# Reading a minibinder's interface with a GerMN domain protein

The surface we are covering is a stretch of beta strands and their neighbouring loops on a GerMN domain-containing protein from a Syntrophomonadaceae bacterium. It offers exposed backbone, nonpolar side chains and several charges. Across it lies a 63-residue minibinder, two helices joined by a loop.

The target sequence is: MSVLLSTGPIENAAANASTSTSVKVLNNNITGEINADIFVYSLNGEKAQIAGSSFVVPAMSSQYDVFEIIDILQYAVEIILSDASNVLVSVWGKDADANLVAAHRFVNNELSKQDQAARQNNLASGSVRNAAGPKKKASRRRSR

The binder starts as: NEEIERLRQKLEAQVEEKKERFPEIMKARAGGSEASKRDAKLDYEVKMRNLNRQLARLDAAAQ

This is the structural model for those sequences.
């Protein structure tokens, strides 16, 4: 079952900004490979993909990728796993001197998780969007 | 069998993709610190070692 993992928005406008971010995937299944699709977004007024990759992780193995985010003031990382059972994901940041940036570390249970089948059903509901938005147009109080 | 061959092809494609991206990563870090450049080289070496080990295990399983 496909699962979407997300960091949500990450603040990077700081003296110790991350210049790279990485996504680590550990497949703890004894059998069966999984696929990971990684998306890195800039959040400078729009959700714009600036990097990404797709890779397979065999049973009992790990894989990761690294993405350049130099001069990106706010970003987000999303990961789609073909199956999240017995799979652990973490996200890391390193600054211009390759030091880990503690504020930009996300361990597996800090990532929001949404089942892709449930996500599709929610989108098909056709609900009116006035709970978090004003009457004129939906408010983006929590998005940037 | 066919599933083993599909997995092999995916892993080999990952090897080629990393080889193609590495020069671009080093170019992007050319103006950066020596630590940043060493980090990129180490990351490349680790990724390649991992993929090669995965391919070797797959070959052993196929006999």
């Amino acid at each position: 079952m496909s699962v979407l993992l997300s960091t949500g928005p990450i603040e990077n406008a700081a003296a110790n900004a991350s210049t790279s971010t990485s996504v680590k995937v550990l497949n703890n299944n004894i059998t069966g490979e999984i696929n990971a699709d990684i998306f890195v977004y800039s959040l400078n007024g729009e959700k714009a993909q600036i990097a990404g990759s797709s890779f397979v992780v065999p049973a009992m193995s790990s894989q990761y990728d690294v993405f350049e985010i130099i001069d990106i003031l706010q970003y987000a990382v999303e990961i789609i796993l073909s199956d999240a059972s017995n799979v652990l994901v973490s996200v890391w940041g390193k600054d211009a001197d390759a030091n880990l940036v503690a504020a930009h570390r996300f361990v597996n249970n800090e990532l929001s998780k949404q089942d892709q089948a449930a996500r599709q059903n929610n989108l098909a509901s056709g609900s009116v969007r006035n709970a978090a938005g004003p009457k004129k147009k939906a408010s983006r109080r929590r998005s940037r | 069998n066919e599933e083993i061959e599909r997995l092999r092809q995916k892993l080999e494609a990952q090897v080629e993709e990393k080889k193609e991206r590495f020069p671009e990563i080093m170019k992007a870090r050319a103006g950066g610190s020596e630590a940043s450049k060493r980090d990129a080289k180490l990351d490349y070496e680790v990724k390649m070692r991992n993929l090669n080990r995965q391919l070797a295990r797959l070959d052993a399983a196929a006999q």

All structures and effects here are computational, so each verdict comes from a prediction and none from an assay. We compare each variant with the parent sequence, the best design up to that point, and the parent stays in place unless a variant beats it.

## Q14L

On the binder's first helix, Q14 rests against target F55 and hydrogen-bonds to the backbone of target V56. Is Q14L tolerated without loss of predicted affinity?

No, the predicted loss is large, and the model cannot place the binder reliably. Leucine might suit a phenylalanine neighbour, but its side chain cannot hydrogen-bond, which probably matters at this exposed piece of strand.

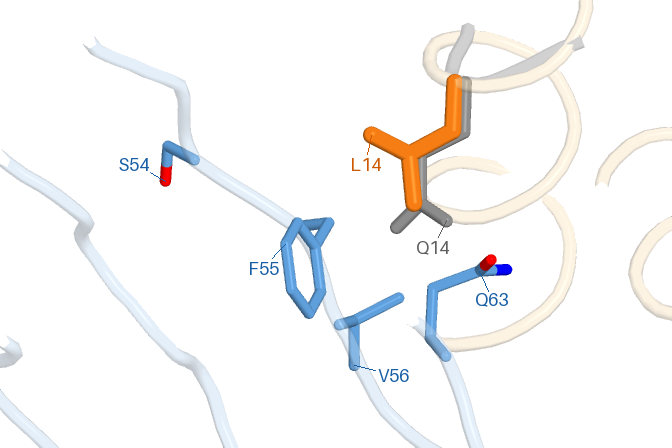
Q14L beside target F55, V56 and Q63, with the old side chain in gray, the new one in orange and target residues in blue. Dashes in these pictures mark polar contacts in a single prediction; a bond that most other predictions lack is treated as absent in the text.

## K10F + D43M

Binder K10, on the first helix, leans on target V56. D43, on the second, sits against target Y64 and hydrogen-bonds with it. Should we consider K10F + D43M a downgrade from the parent sequence?

Yes, it is a predicted downgrade, with no dependable binding position. Losing the polar side chain at 43 is a plausible cause, but so is the bulky ring at 10, and we cannot separate them.

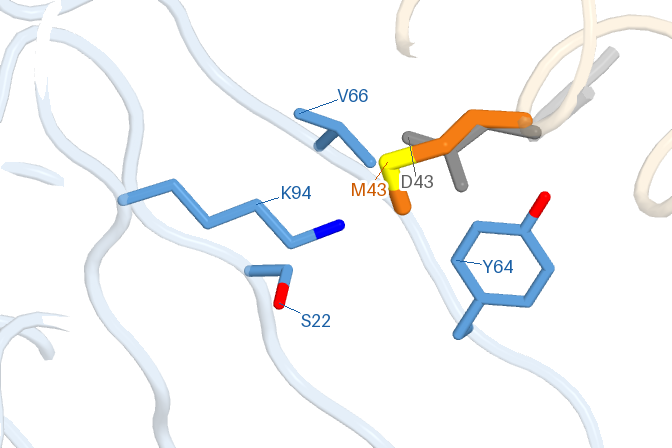
D43M with target Y64, V66 and K94.

## L7Q + D39E

Near the binder's N-terminus, L7 touches target E33 and V56. On the second helix, D39 contacts target A98 and forms a salt bridge with target K94. Would we regret ordering L7Q + D39E?

Probably, since predicted binding gets much worse and the docking becomes uncertain. Glutamine makes a nonpolar contact polar, while glutamate keeps the charge but moves it outward. Either could be responsible.

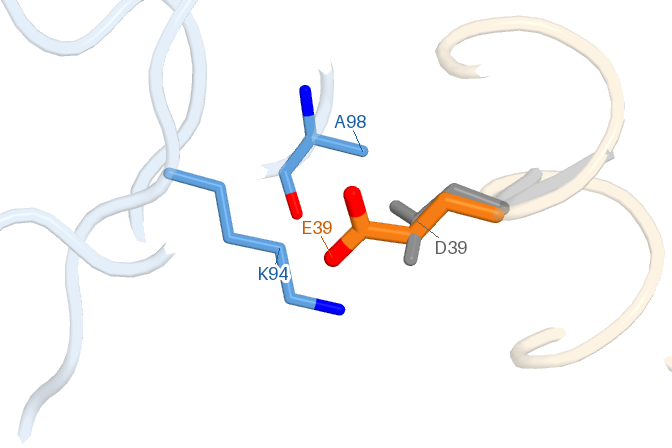
D39E with target K94 and A98.

## D43V

We return to binder D43 and its hydrogen bonds with target Y64. Does predicted affinity survive D43V alone?

No, it falls steeply, and no trustworthy complex emerges. Valine, like methionine, cannot replace the carboxylate's hydrogen bonding, so the site seems to need more than a nonpolar surface against the tyrosine.

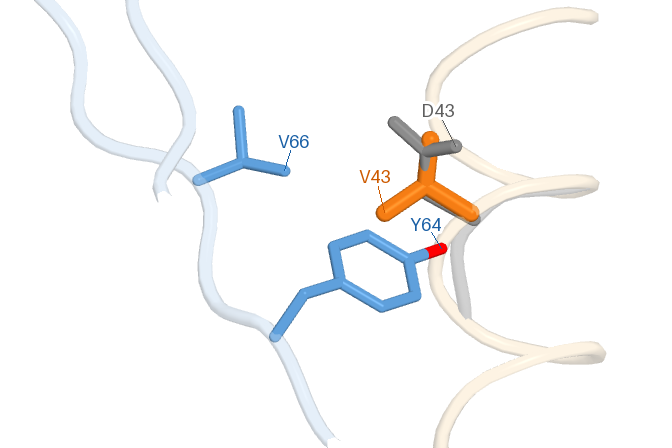
D43V with target Y64 and V66.

## G32A

G32 lies in the binder's loop and has no lasting contact with the target. Is G32A a step down from the parent?

No, it is essentially a lateral move in the prediction, and we keep glycine. Alanine also stays clear of the target, which may explain the indifference. Elsewhere, binder R57 gains a hydrogen bond to the backbone of target A59, without evident benefit.

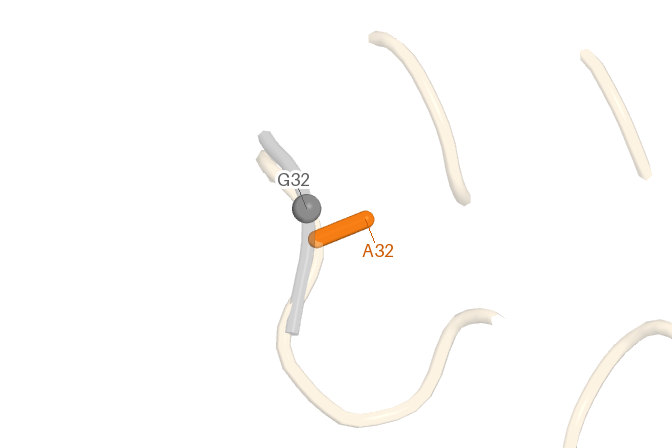
G32A, with no target residue close enough to be drawn.

## S36F

Early in the binder's second helix, S36 only grazes target A96 and A98. Is S36F an order we would regret?

Not really; predicted binding is about unchanged, and the parent stays. The ring settles against target T19, I70 and A96, so there is room for it, but added contact need not improve a design.

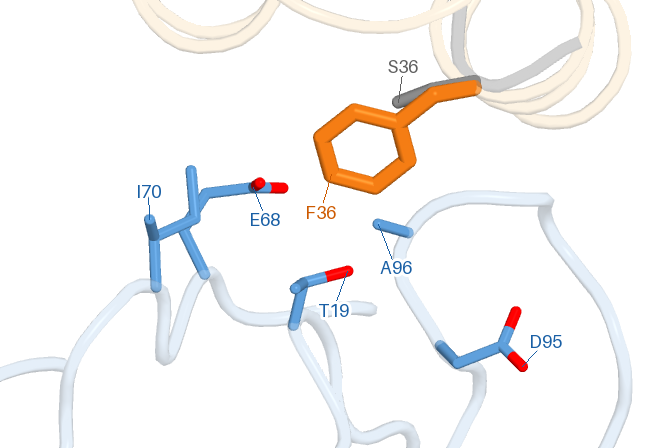
S36F with target T19, E68, I70 and A96.

## R29H

Late in the binder's first helix, R29 makes a salt bridge with target E68. Can we make R29H without losing predicted affinity?

No, the predicted drop is severe, and the binder's placement is no longer certain. Histidine is shorter and mostly uncharged at neutral pH, so it probably cannot hold the glutamate as arginine does.

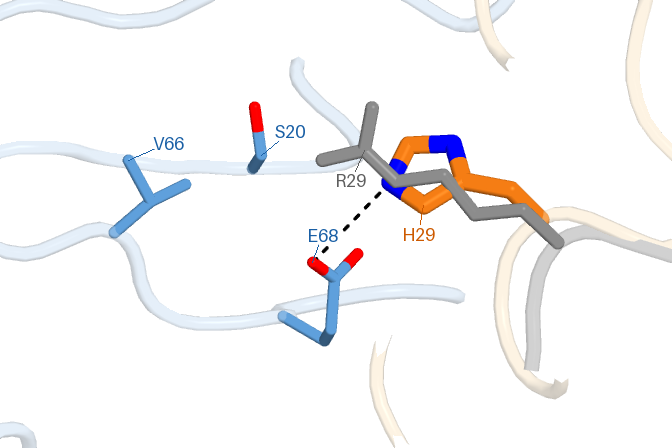
R29H with target S20, V66 and E68.

## Q54E

On the binder's second helix, Q54 lies against target P58 and hydrogen-bonds to the backbone of target S62. Should Q54E count as a downgrade?

Yes, a large predicted one, leaving no reliable bound model. Glutamate has nearly the same shape, but it trades a hydrogen-bond donor for a negative charge, likely a poor partner for backbone carbonyls.

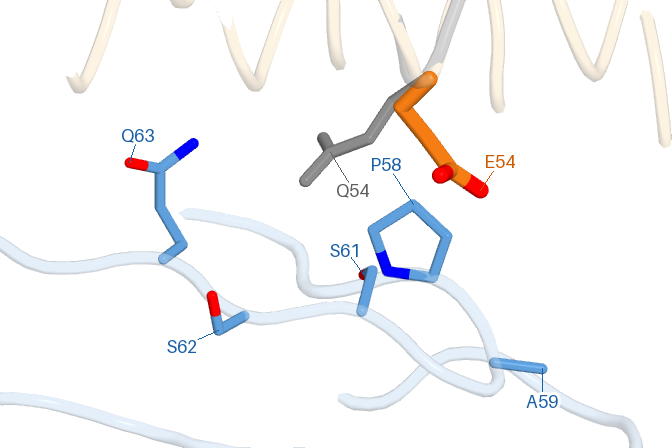
Q54E with target P58, S61 and S62.

## S36T + Q54Y

Here we change both binder S36, at the fringe of target A96 and A98, and Q54, the partner of target P58 and S62. Would ordering S36T + Q54Y be cause for regret?

No, predicted binding improves, and this becomes the parent sequence. T36 still only brushes the alanines, while Y54 keeps the P58 contact without the S62 hydrogen bond. Binder A35 now meets target D97, and binder V46 leaves target Y64. These contacts do not explain the gain, and we cannot yet credit either change.

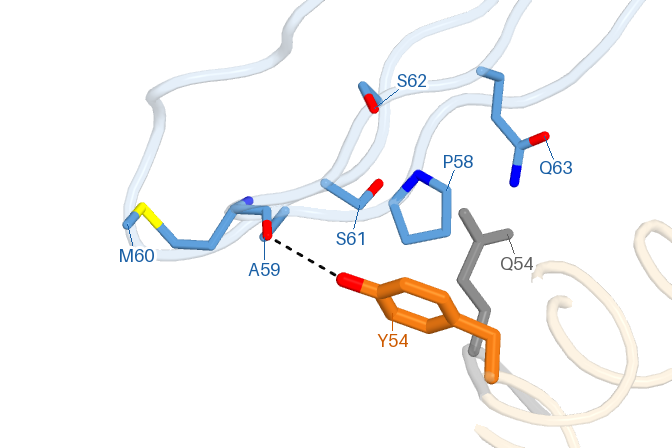
Q54Y with target P58, S61 and S62.

## K47Q

Midway along the binder's second helix, K47 lies against target Y64 and forms a salt bridge with target D65. Is K47Q tolerated as far as predicted affinity goes?

Yes, and predicted affinity even improves, so K47Q joins the parent. Glutamine gives up the salt bridge, stays against Y64 and hydrogen-bonds to its backbone, while binder D39 gains contact with target K94. A well-placed backbone bond may be worth more here than another charge near D65, which binder K18 and R21 already engage in the starting design.

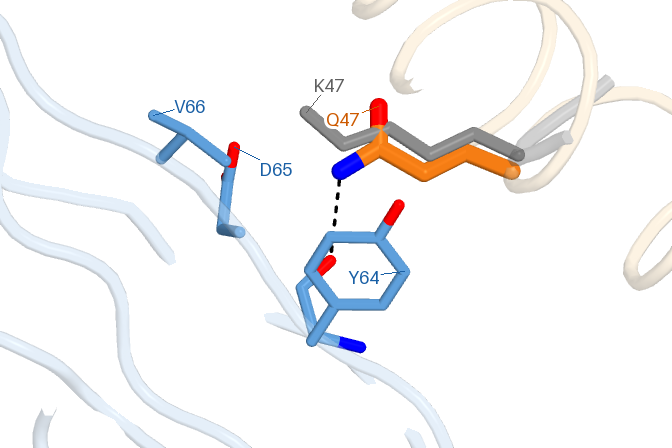
K47Q with target Y64, D65 and V66.

## S33D

In the binder's loop, S33 hydrogen-bonds to the backbone of target A96. Does S33D rank below the parent sequence?

Yes, it is a predicted downgrade. The hydrogen bond disappears, and the new carboxylate sits near target D97, so repulsion probably compounds the loss.

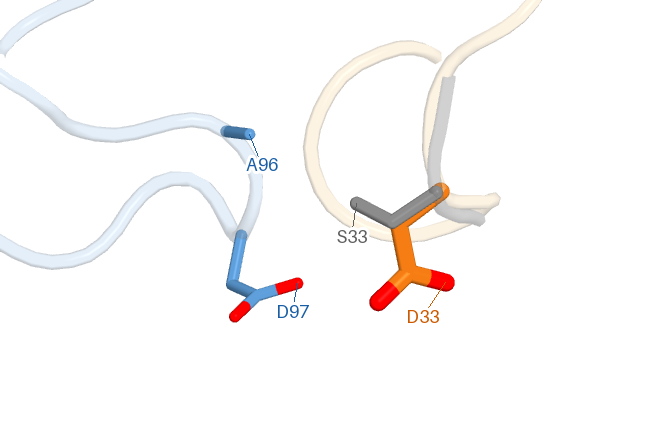
S33D with target A96 and D97.

## R21N + T36M

Binder R21, on the first helix, forms a salt bridge with target D65 and hydrogen-bonds to the backbone of target V66. Binder T36 just reaches target A96 and A98. Would we be sorry to have ordered R21N + T36M?

Probably; predicted binding gets worse. The binder shifts, N21 has no stable partner, and M36 lies against target I70 and A96. Since phenylalanine was accommodated at 36, the lost arginine is the likelier cause, though this pair cannot prove it.

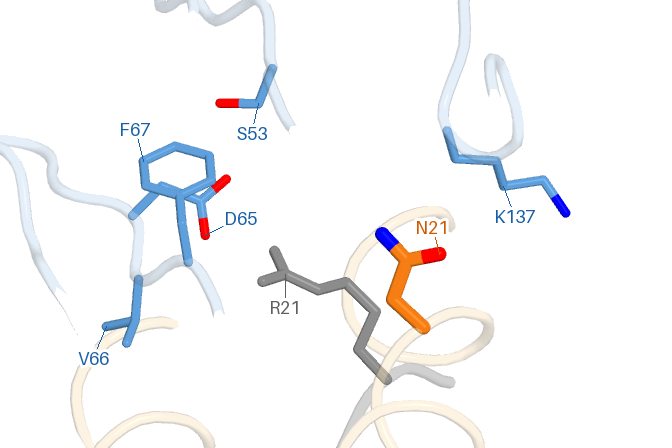
R21N with target S53, D65 and V66.

## Q14M + Q47F

Binder Q14 touches target F55 and V56, and binder Q47 touches target Y64. They hydrogen-bond to the backbones of V56 and Y64, respectively. Does predicted affinity hold with Q14M + Q47F?

No, it declines. M14 nestles against target F55, V56 and Q63, while F47 merely skims target Q63 and Y64. Both backbone bonds are gone, and nonpolar contact apparently does not compensate, though we cannot divide the blame.

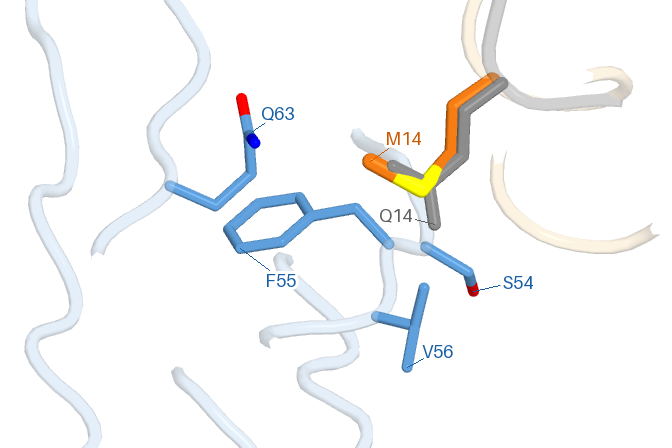
Q14M with target F55, V56 and Q63.

## Y54Q

Binder Y54 now rests against target P58 and S61. Should we consider Y54Q, a return to the starting residue, a downgrade?

No, it is a predicted upgrade, and we carry it forward. Glutamine keeps both contacts and restores the hydrogen bond to the backbone of target S62, the likely source of the gain. This suggests that the earlier pair benefited from S36T, although that change is never tested alone on the starting design.

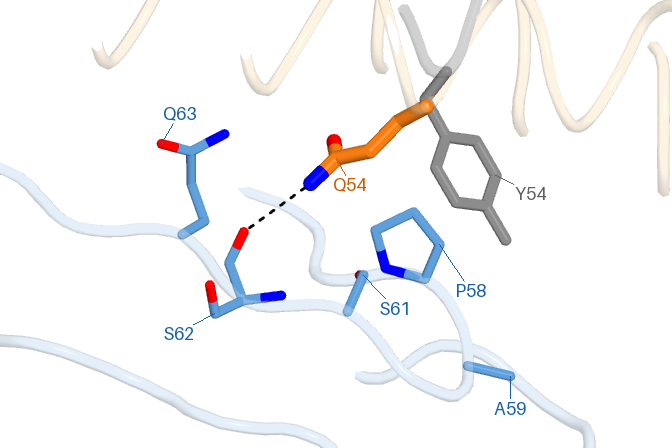
Y54Q with target P58, S61 and S62.

## N50T

On the binder's second helix, N50 makes only glancing contact with target S62, Q63 and Y64. Is N50T something we would regret ordering?

Not really; predicted binding stays about level, and we retain asparagine. Threonine lightly touches target S62 and Q63, and binder Q54 loses contact with target S61. Neither residue at 50 seems to contribute much.

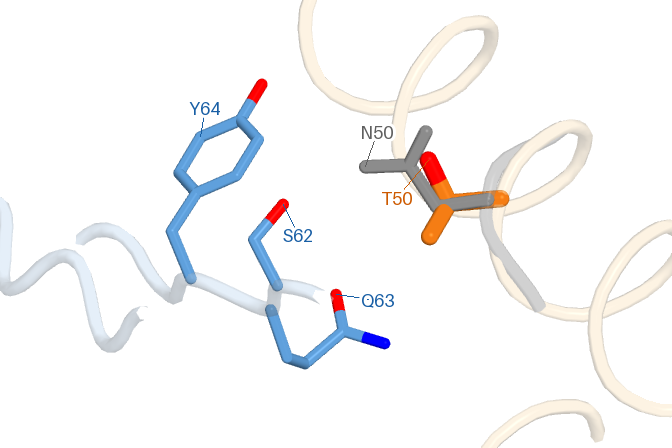
N50T with target S62, Q63 and Y64.

## L11V + Q54H

Binder L11, on the first helix, covers target V56 and P58. Binder Q54 contacts target P58 and S61 and bonds to the S62 backbone. Is L11V + Q54H tolerated without a predicted cost?

No, predicted affinity is lost. V11 no longer holds the target, and H54 lies against V56 and P58 without the backbone bond. The binder shifts, and its A35 leaves target D97. The shorter side chain at 11, the missing bond, or both could account for this.

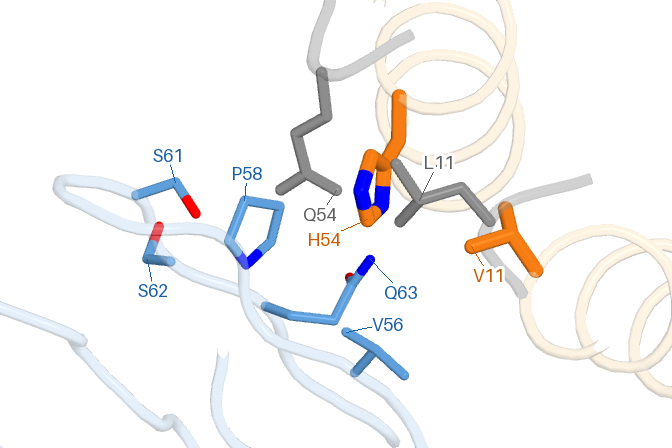
L11V + Q54H with target V56, P58, S61 and S62.

## S33L

Consider again binder S33, bonded to the backbone of target A96. Is S33L a step backward from the parent?

Yes, the prediction marks it down. Leucine touches target D97 but cannot make the hydrogen bond. With a charged and a nonpolar replacement both faring worse, the shared loss of that bond is the simplest explanation.

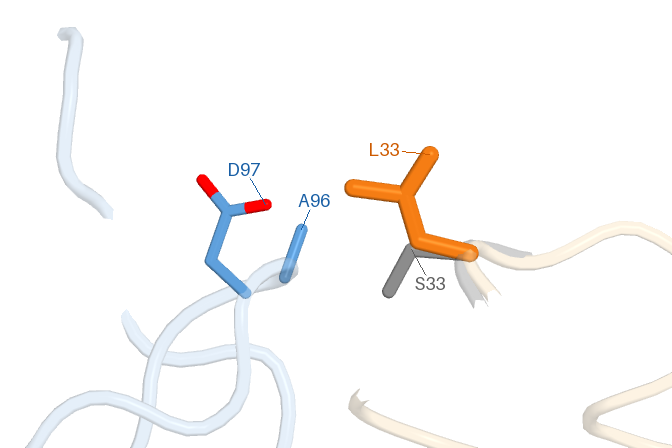
S33L with target A96 and D97.

## Q47S

Binder Q47 lies against target Y64 and bonds to its backbone. Would we regret an order for Q47S?

Probably, as predicted binding weakens. Serine hardly reaches Y64. Binder K18 and D43 pick up backbone hydrogen bonds with that tyrosine, while D43 loses contact with target V66. Polarity alone seems insufficient at 47, where glutamine supplies both the reach and a suitable bonding group.

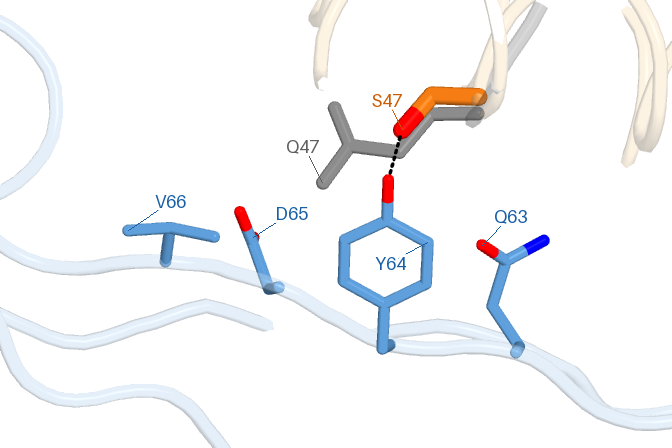
Q47S with target Q63, Y64 and D65.

## A35G + R57H

Toward opposite ends of the binder's second helix, A35 touches target D97 and R57 hydrogen-bonds to the backbones of target A59 and M60. Is predicted affinity preserved with A35G + R57H?

No, it drops. G35 only brushes target D97 and A98, and H57 has no persistent contact. Glycine may loosen the helix and histidine probably falls short of the backbone, but their effects cannot be separated.

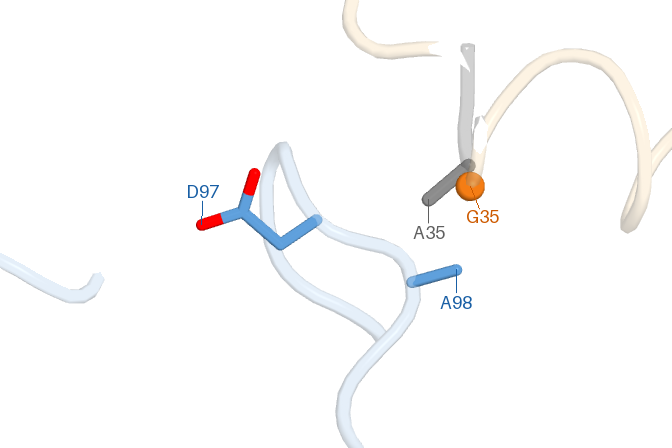
A35G with target D97 and A98.

## The resulting design and what the target favors

The best design carries S36T + K47Q. It has a confidently modelled interface and is predicted to bind far better than the start.

Its sequence is: NEEIERLRQKLEAQVEEKKERFPEIMKARAGGSEATKRDAKLDYEVQMRNLNRQLARLDAAAQ

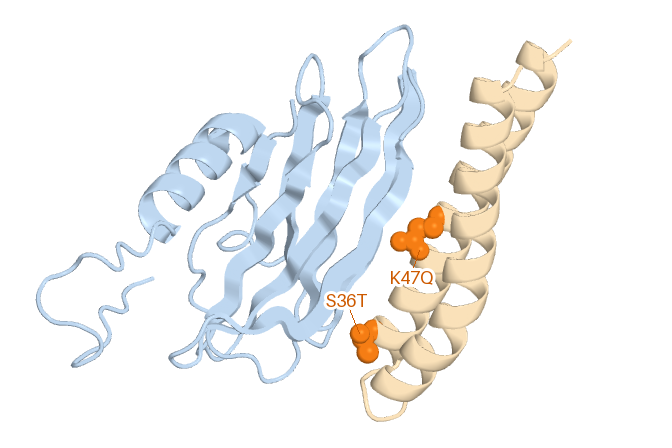
The whole final complex, with the target in pale blue, the binder in pale orange and the side chains that differ from the start as orange spheres.

Above all, the predictions favor side chains that hydrogen-bond to the target's backbone. Binder Q14, Q47 and Q54 reach target V56, Y64 and S62, respectively, and the small binder S33 reaches target A96. They also favor aspartate at binder 43 beside target Y64, and a long positive side chain at binder 29 for target E68.

Other contacts look worth keeping, though the evidence comes only from paired changes. Binder L7, K10 and L11 cover target V56, binder R21 pairs with target D65, and binder D39 with target K94. Binder A35 meets target D97, and binder R57 holds the backbone at target A59 and M60. Binder positions 32, 36 and 50 accept some variation, with threonine at 36 a tentative preference.

The predictions argue against trading hydrogen bonds for nonpolar bulk, shortening side chains that must reach the target, and placing negative charge at binder 33 or 54.